# Antibody Fv variants against ribosomal protein uL18

The target was large ribosomal subunit protein uL18.

Target sequence: MKQTRTAARQSRHQRIRRKVKGTSDRPRLAVFRSHQHIYAQVIDDTRHHTLVAASSLEPELRQKLGKGSTCAASIAVGRLIAERAKAAGIERVVFDRGGNIYHGRVKALADAAREGGLDF

Starting Fv, with heavy (HC) and light (LC) chains each numbered sequentially: VH: EVQLVQSGAEVKKPGESLKISCKGSGYTPEFNLDGWVRQMPGKGLEWMGLIFIPLSVAEYSPSFQGQVTISADKSITTAYLQWSSLKASDTAMYYCARQSPGGTAKFDSWGQGTLVTVSS VL: DIVMTQTPLSSPVTLGQPASISCRSSQSLLDEDGDTVLSWLQQRPGQPPRLLIYEASNRFSGVPDRFSGSGAGTDFTLKISRVEAEDVGVYYCMQGVQAPSTFGGGTKVEIK

In silico complex, binder last:
Amino acid sequence: MKQTRTAARQSRHQRIRRKVKGTSDRPRLAVFRSHQHIYAQVIDDTRHHTLVAASSLEPELRQKLGKGSTCAASIAVGRLIAERAKAAGIERVVFDRGGNIYHGRVKALADAAREGGLDF
Amino acid sequence: EVQLVQSGAEVKKPGESLKISCKGSGYTPEFNLDGWVRQMPGKGLEWMGLIFIPLSVAEYSPSFQGQVTISADKSITTAYLQWSSLKASDTAMYYCARQSPGGTAKFDSWGQGTLVTVSS
Amino acid sequence: DIVMTQTPLSSPVTLGQPASISCRSSQSLLDEDGDTVLSWLQQRPGQPPRLLIYEASNRFSGVPDRFSGSGAGTDFTLKISRVEAEDVGVYYCMQGVQAPSTFGGGTKVEIK
Repeated sequence: MKQTRTAARQSRHQRIRRKVKGTSDRPRLAVFRSHQHIYAQVIDDTRHHTLVAASSLEPELRQKLGKGSTCAASIAVGRLIAERAKAAGIERVVFDRGGNIYHGRVKALADAAREGGLDF
Repeated sequence: EVQLVQSGAEVKKPGESLKISCKGSGYTPEFNLDGWVRQMPGKGLEWMGLIFIPLSVAEYSPSFQGQVTISADKSITTAYLQWSSLKASDTAMYYCARQSPGGTAKFDSWGQGTLVTVSS
Repeated sequence: DIVMTQTPLSSPVTLGQPASISCRSSQSLLDEDGDTVLSWLQQRPGQPPRLLIYEASNRFSGVPDRFSGSGAGTDFTLKISRVEAEDVGVYYCMQGVQAPSTFGGGTKVEIK
């Protein structure tokens, strides 16, 4: 029997299936990876509303970064979501990894968001 | 209950324009479509592109760049696929697909499909 | 683009017998985070596709345990341990490691 990173990830995904929920006072910072990009949103789950969002797909970031799949792109998105959240009066969030391991691009985004002033 | 609801079947002539839709319903409107997917009659599946709905930012497969427009209206959590001038070769079933909110996997939720028929 | 090659094209199977579907990619499907980004989809006649397996071997919620996925790198397999009538349809592998996402040509499973 092979014990792999896939098996460990499968176990973690099952635990994370319990939903992380945000509120108006502490909205949810959700992170989503795709093939070539990373996305972040701050969501008020009590109103089913995205308050702010950022993505490596945005034209200005694409021009600066070239690729959306890098840790540098994740750092840029993390800083941008923090800036937009602060401008919207949001300081505290609940972090939602979306089933992803807290490493690599997800960690880079989260660390940059903390450095940008989000508390989680 | 279907989480993604697509607009109804269309019968068009070559040269006409068309816009079809994919609406998320009954849950938190979190953001992006993992893909618009074409299935030509009797053929397999083709990824056309994606959209991050909160920012209305799209990315296209090279095969479809310049041939369609992917857009969204975030106020109603709806994504669109649009042709300015249809060809007979656009006859196909078109699906939208996404990762469900709080879900574990990409493409875990699919719309029912929109059949587009383009003929003289 | 990453080319996905499925075999066989058609798999007629006696009810209750196993079926095995192969998918080969032109490049490794291991992403920068160490995840194998391969999915298996089922499309029953007249229905949209549905997700069966993600990340090569993870069975999606509600998928019967007779479905299993295996493989790494460029070679992947979907197995159905005992084919049932409801398993008739076309099966696709799909990679998500590199844009554009690409699909195998499909394998039709049918009862003979």

All structures, and every gain, loss or retention of binding, were computed rather than measured.

## HC N32Q + P54D + Q99G

The predicted binding outlook for HC N32Q + P54D + Q99G was neutral. HC P54 in CDR-H2 had rested against target Q41, whereas aspartate hydrogen-bonded to Q41 and T50. The new HC Q32 only grazed target Q41, HC Q99G removed packing against target F32, and the Fv shifted. Gains and losses may have cancelled, and the starting Fv remained the parent sequence.

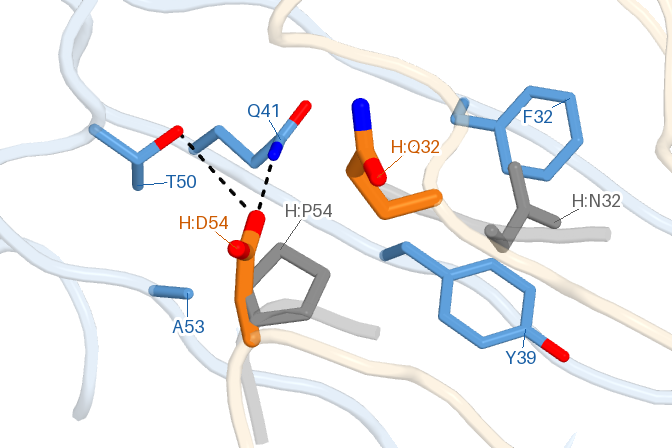
HC P54D and N32Q near target Q41 and T50, with old side chains gray, new ones orange and target residues blue. These views use one predicted model apiece and draw its polar contacts as dashes; a bond that most other predictions lack is treated as absent in the text.

## HC E30D + F52Q + K106R

Binding was computed for HC E30D + F52Q + K106R, which neither helped nor hurt appreciably and was not kept. HC F52 had lain against target Y39, Q41, A53 and S55. Glutamine retained Y39 and hydrogen-bonded to S55, perhaps compensating for the missing ring. HC E30D traded a salt bridge with target R28 for contact with F32 and I43, while HC R106 made no lasting contact.

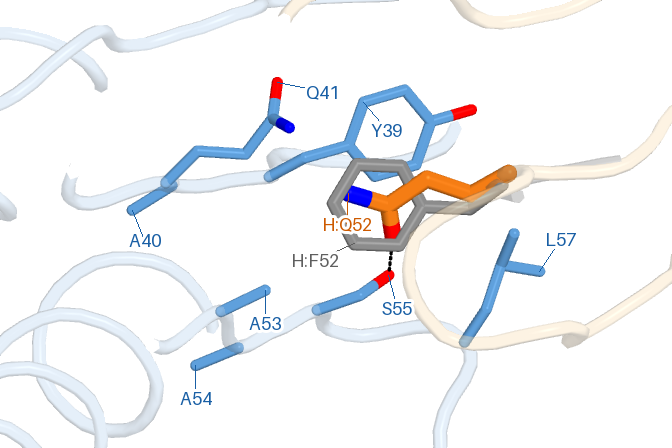
HC F52Q beside target Y39, Q41 and S55.

## HC F52L + L55H + LC D35Y

Bearing HC F52L + L55H + LC D35Y, the Fv was predicted to bind far less strongly. Besides altering HC F52, this mutant replaced HC L55, which had touched target A53, A54 and E58, and LC D35, which had paired with target R9 and R33. The complex could not be modelled reliably, so no new contacts explained the loss.

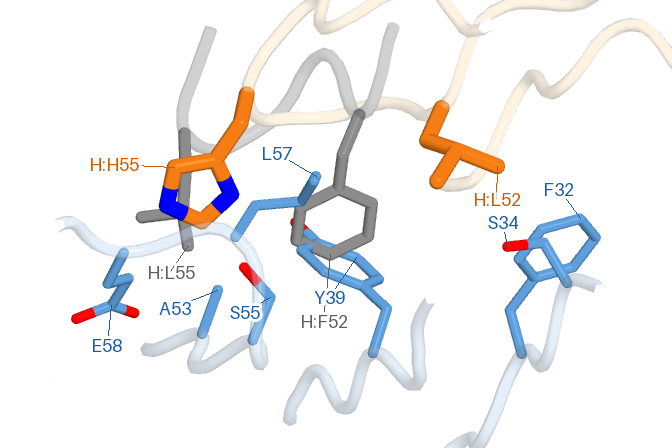
HC F52L and L55H with target Y39, A53 and E58.

## HC F52L

With HC F52L alone, predicted affinity was retained, and the parent sequence stood. Leucine gave up target Q41, A53 and S55 but held Y39 and reached L57. An aromatic ring therefore seemed dispensable, and the preceding loss probably involved HC L55H, LC D35Y or both.

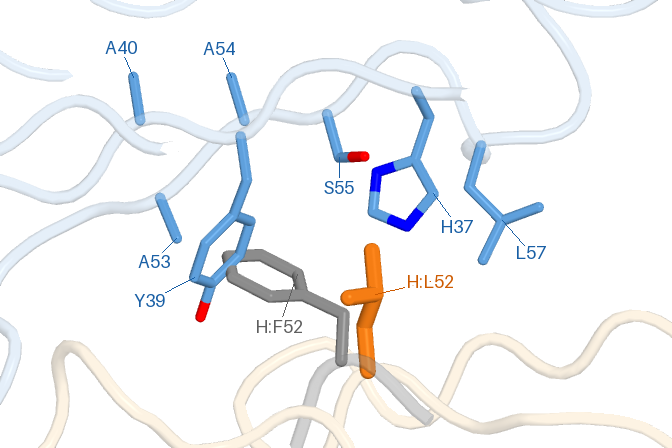
HC F52L near target Y39 and L57.

## HC F52L + V57P

The modelled affinity of HC F52L + V57P seemed lower than that of the parent sequence. HC L52 met target F32 and Y39. Proline kept the valine's contact with target L57 but lost E58, as did nearby HC L55, and new hydrogen bonds elsewhere did not compensate. Since HC F52L alone was neutral, proline was the likely cause, perhaps by constraining the CDR-H2 backbone.

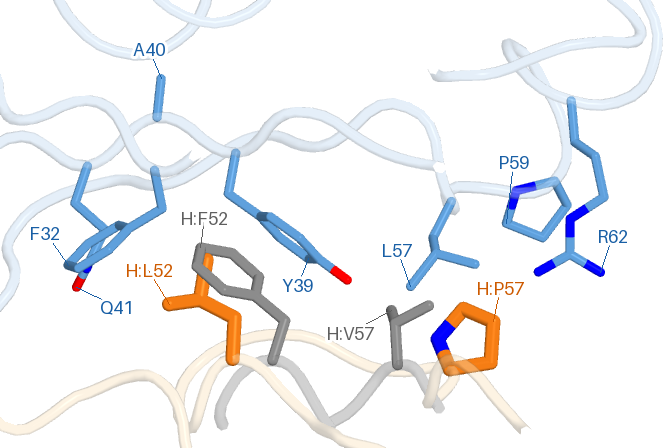
HC F52L and V57P with target F32, Y39 and L57.

## HC N32E + V57D

Following HC N32E + V57D, the complex was predicted to be about equally stable, leaving the parent sequence unchanged. HC E32 reached target F32, where asparagine had made no steady contact. HC D57 preserved packing against target L57 and E58 and added a hydrogen bond to S55, a gain possibly offset by repulsion from E58.

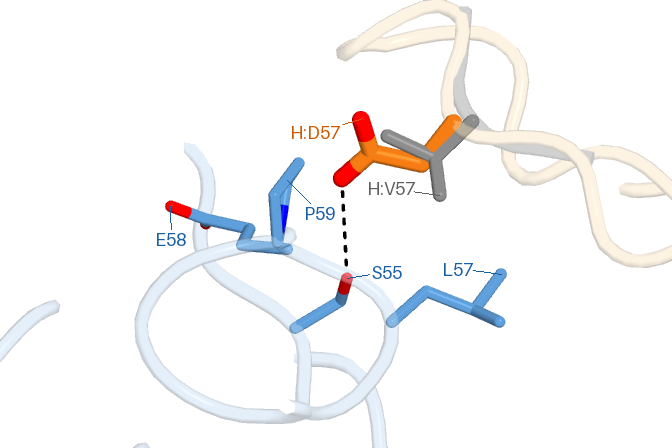
HC V57D beside target S55, L57 and E58.

## HC F52D + V57P

For HC F52D + V57P, the computed outlook was strongly negative. No dependable binding geometry emerged. The drop exceeded that of HC F52L + V57P, suggesting that a short, charged side chain was poorly suited to the surface around target Y39 and A53, where burial would cost it its hydration.

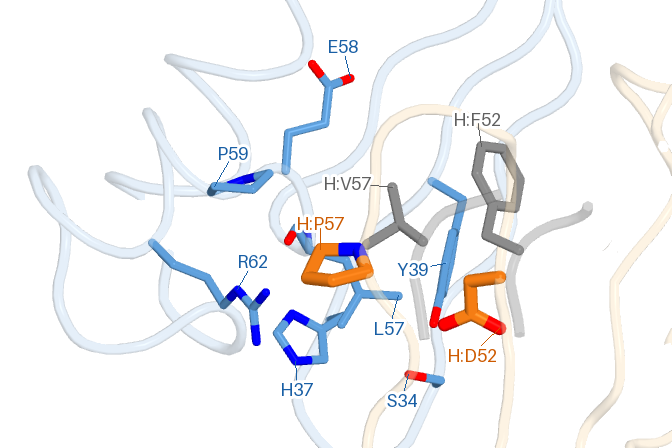
HC F52D and V57P, laid onto the parent sequence's pose, near target Y39, L57 and E58.

## HC F52R + L55F

Binding was modelled for HC F52R + L55F, which hurt it. HC R52 touched target F32 and Y39, while HC F55 covered target Y39, A53, A54 and S55 but lost E58. The Fv moved, and LC D33 ceased packing against target R33. Two bulky replacements may have crowded the site, although neither was tested alone.

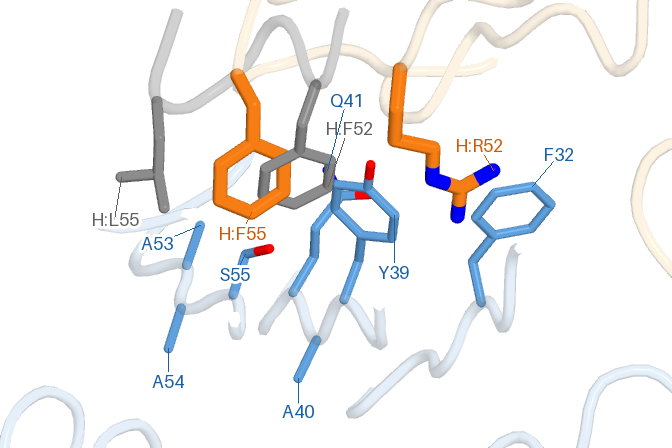
HC L55F and F52R with target F32, Y39 and A53.

## LC E32S

Bearing LC E32S, the Fv was predicted to bind more strongly, and it became the parent sequence. This CDR-L1 glutamate had only brushed target S69, and serine brushed S69 and R105. The Fv repositioned, with LC D33 gaining a hydrogen bond to the target R105 backbone and LC D35 losing its salt bridge to target R9. A small, neutral residue may have let this acidic loop settle more comfortably.

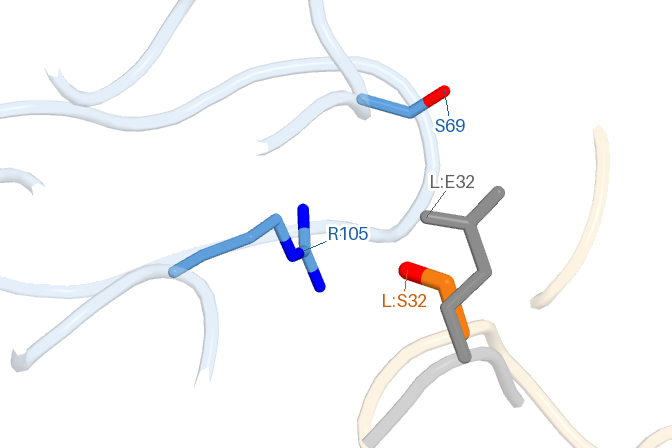
LC E32S near target S69 and R105.

## HC P29K + F52V + LC S57D

With HC P29K + F52V + LC S57D, predicted affinity diminished versus the new parent sequence. Lysine forfeited the proline's packing against target I43 and H48, and valine scarcely reached target Y39, S55 and L57. LC D57 formed a salt bridge with target R9, apparently too little to repay the lost packing.

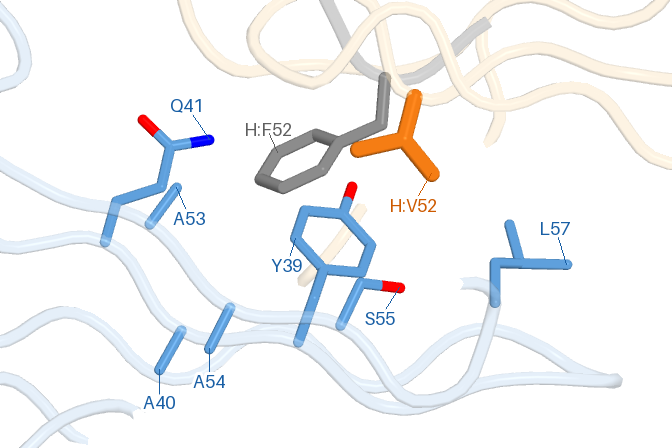
HC F52V beside target Y39, S55 and L57.

## HC E30N + L50I

The computed affinity of HC E30N + L50I appeared about the same as that of the parent sequence, which was retained. Asparagine removed both a salt bridge to target R28 and a like-charge approach to D96, effects that may have balanced. HC I50 lay against target H35, whereas leucine had only skimmed Y39 and L57.

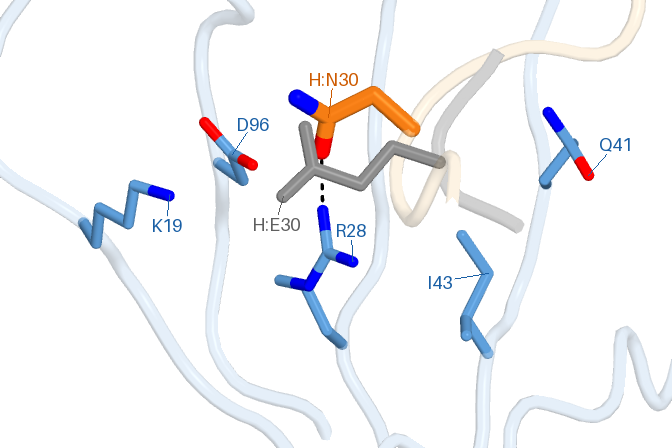
HC E30N with target R28 and D96.

## HC F52T

Following HC F52T, the modelled complex was less stable. Phenylalanine had spanned target F32, Y39, Q41, A53 and S55, but threonine kept only Y39, and HC L55 lost target A54 and E58. Like valine, threonine is short and β-branched, and it probably filled this space less well than leucine or glutamine had.

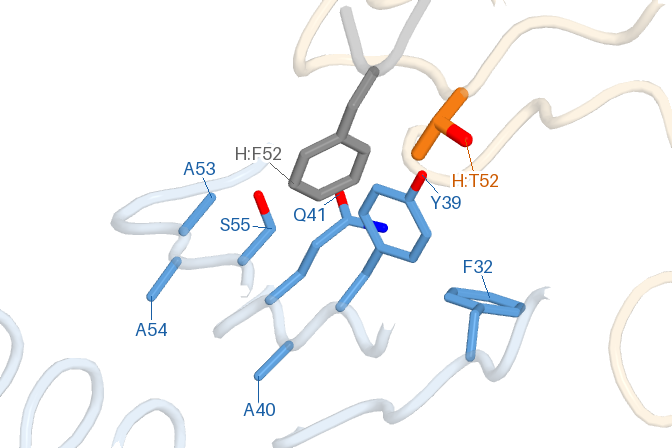
HC F52T near target Y39, Q41 and A53.

## HC E30D + D34I

The predicted outlook for HC E30D + D34I was positive, and both mutations entered the parent sequence. Neither new residue touched the target steadily, and HC D30 left behind both target R28 and D96. Elsewhere, HC Y27 gained packing against target D45, and HC N32 and P101 against target F32. The benefit may have come from loop rearrangement, but it could not be assigned to either mutation.

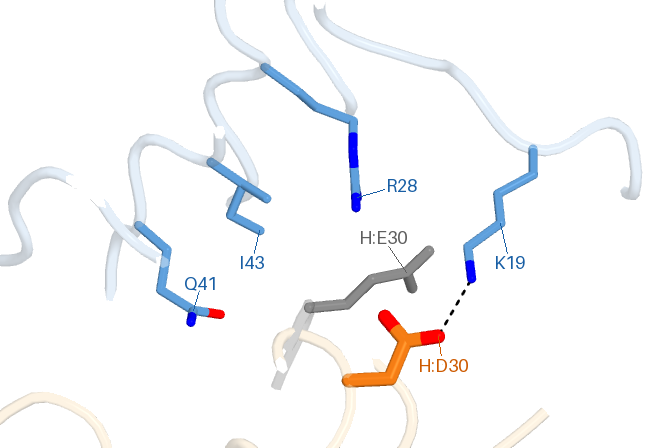
HC E30D with target R28, Q41 and I43.

## HC A58T + K106R + F107Y

Binding was computed for HC A58T + K106R + F107Y, which helped, making this mutant the parent sequence. HC A58 had grazed target L57, whereas the threonine's backbone hydrogen-bonded to target R62. HC positions 106 and 107 in CDR-H3 made no steady contact before or after. HC V57 gained packing against target E58 and HC E59 a hydrogen bond to target H35, while some other packing lapsed. No mutation's share was isolated.

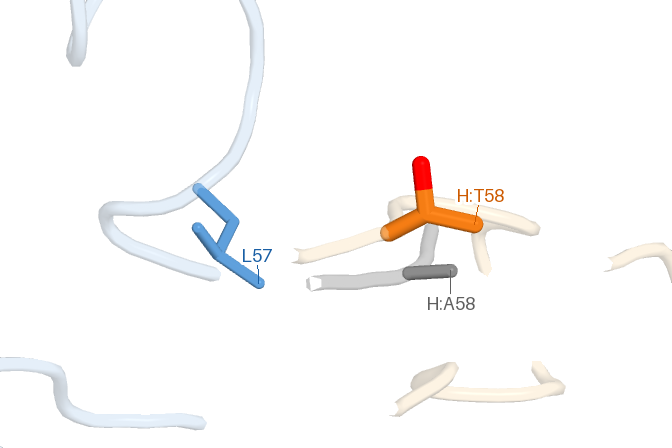
HC A58T beside target L57.

## HC L33T + L55V + Q99Y

Carrying HC L33T + L55V + Q99Y, the Fv was expected to bind less strongly. The shorter HC T33 and V55 lost target Y39 and A54, respectively. HC Y99 lay against target F32, S34 and H35 but lacked the glutamine's hydrogen bonds to S34 and the R33 backbone. Any of these losses could have contributed.

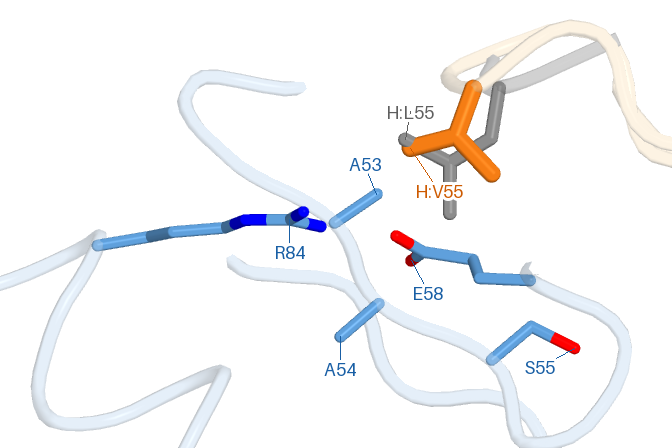
HC L55V near target A53, A54 and E58.

## The best design and what uL18 favored

The best design combined LC E32S with HC E30D + D34I + A58T + K106R + F107Y and was predicted to bind far better than the starting Fv.

Final sequence: VH: EVQLVQSGAEVKKPGESLKISCKGSGYTPDFNLIGWVRQMPGKGLEWMGLIFIPLSVTEYSPSFQGQVTISADKSITTAYLQWSSLKASDTAMYYCARQSPGGTARYDSWGQGTLVTVSS VL: DIVMTQTPLSSPVTLGQPASISCRSSQSLLDSDGDTVLSWLQQRPGQPPRLLIYEASNRFSGVPDRFSGSGAGTDFTLKISRVEAEDVGVYYCMQGVQAPSTFGGGTKVEIK

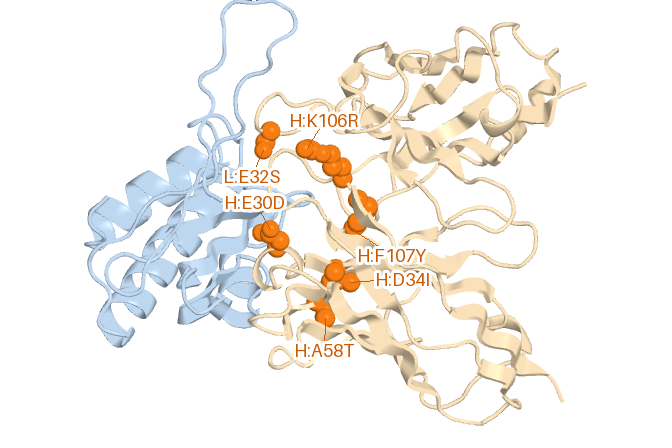
The final complex, with the target pale blue, the Fv pale orange and side chains that differ from the start as orange spheres.

The predictions favored a hydrophobic center, with HC L33, F52 and P101 covering the target's F32 and Y39 patch, and HC L55 and V57 extending across target A53, A54, L57 and E58. HC position 52 suited a sizable, uncharged side chain: phenylalanine, leucine or, in one combination, glutamine. To one side, HC Y27 and P29 lay against target H48.

Around this center, the favored design used polar partners, with HC Q99 bonding to target R33 and S34, HC E59 to target H35, and the HC T58 backbone to target R62. Acidic LC D31, D33 and D35 engaged the basic patch of target R33 and R105, yet LC position 32 did better as serine, which finally hydrogen-bonded to target T70.

The predictions disfavored threonine or aspartate at HC position 52 and proline at HC position 57. On the weaker evidence of combined mutations, they also argued against valine or arginine at HC position 52 and against shortening the leucines at HC positions 33 and 55.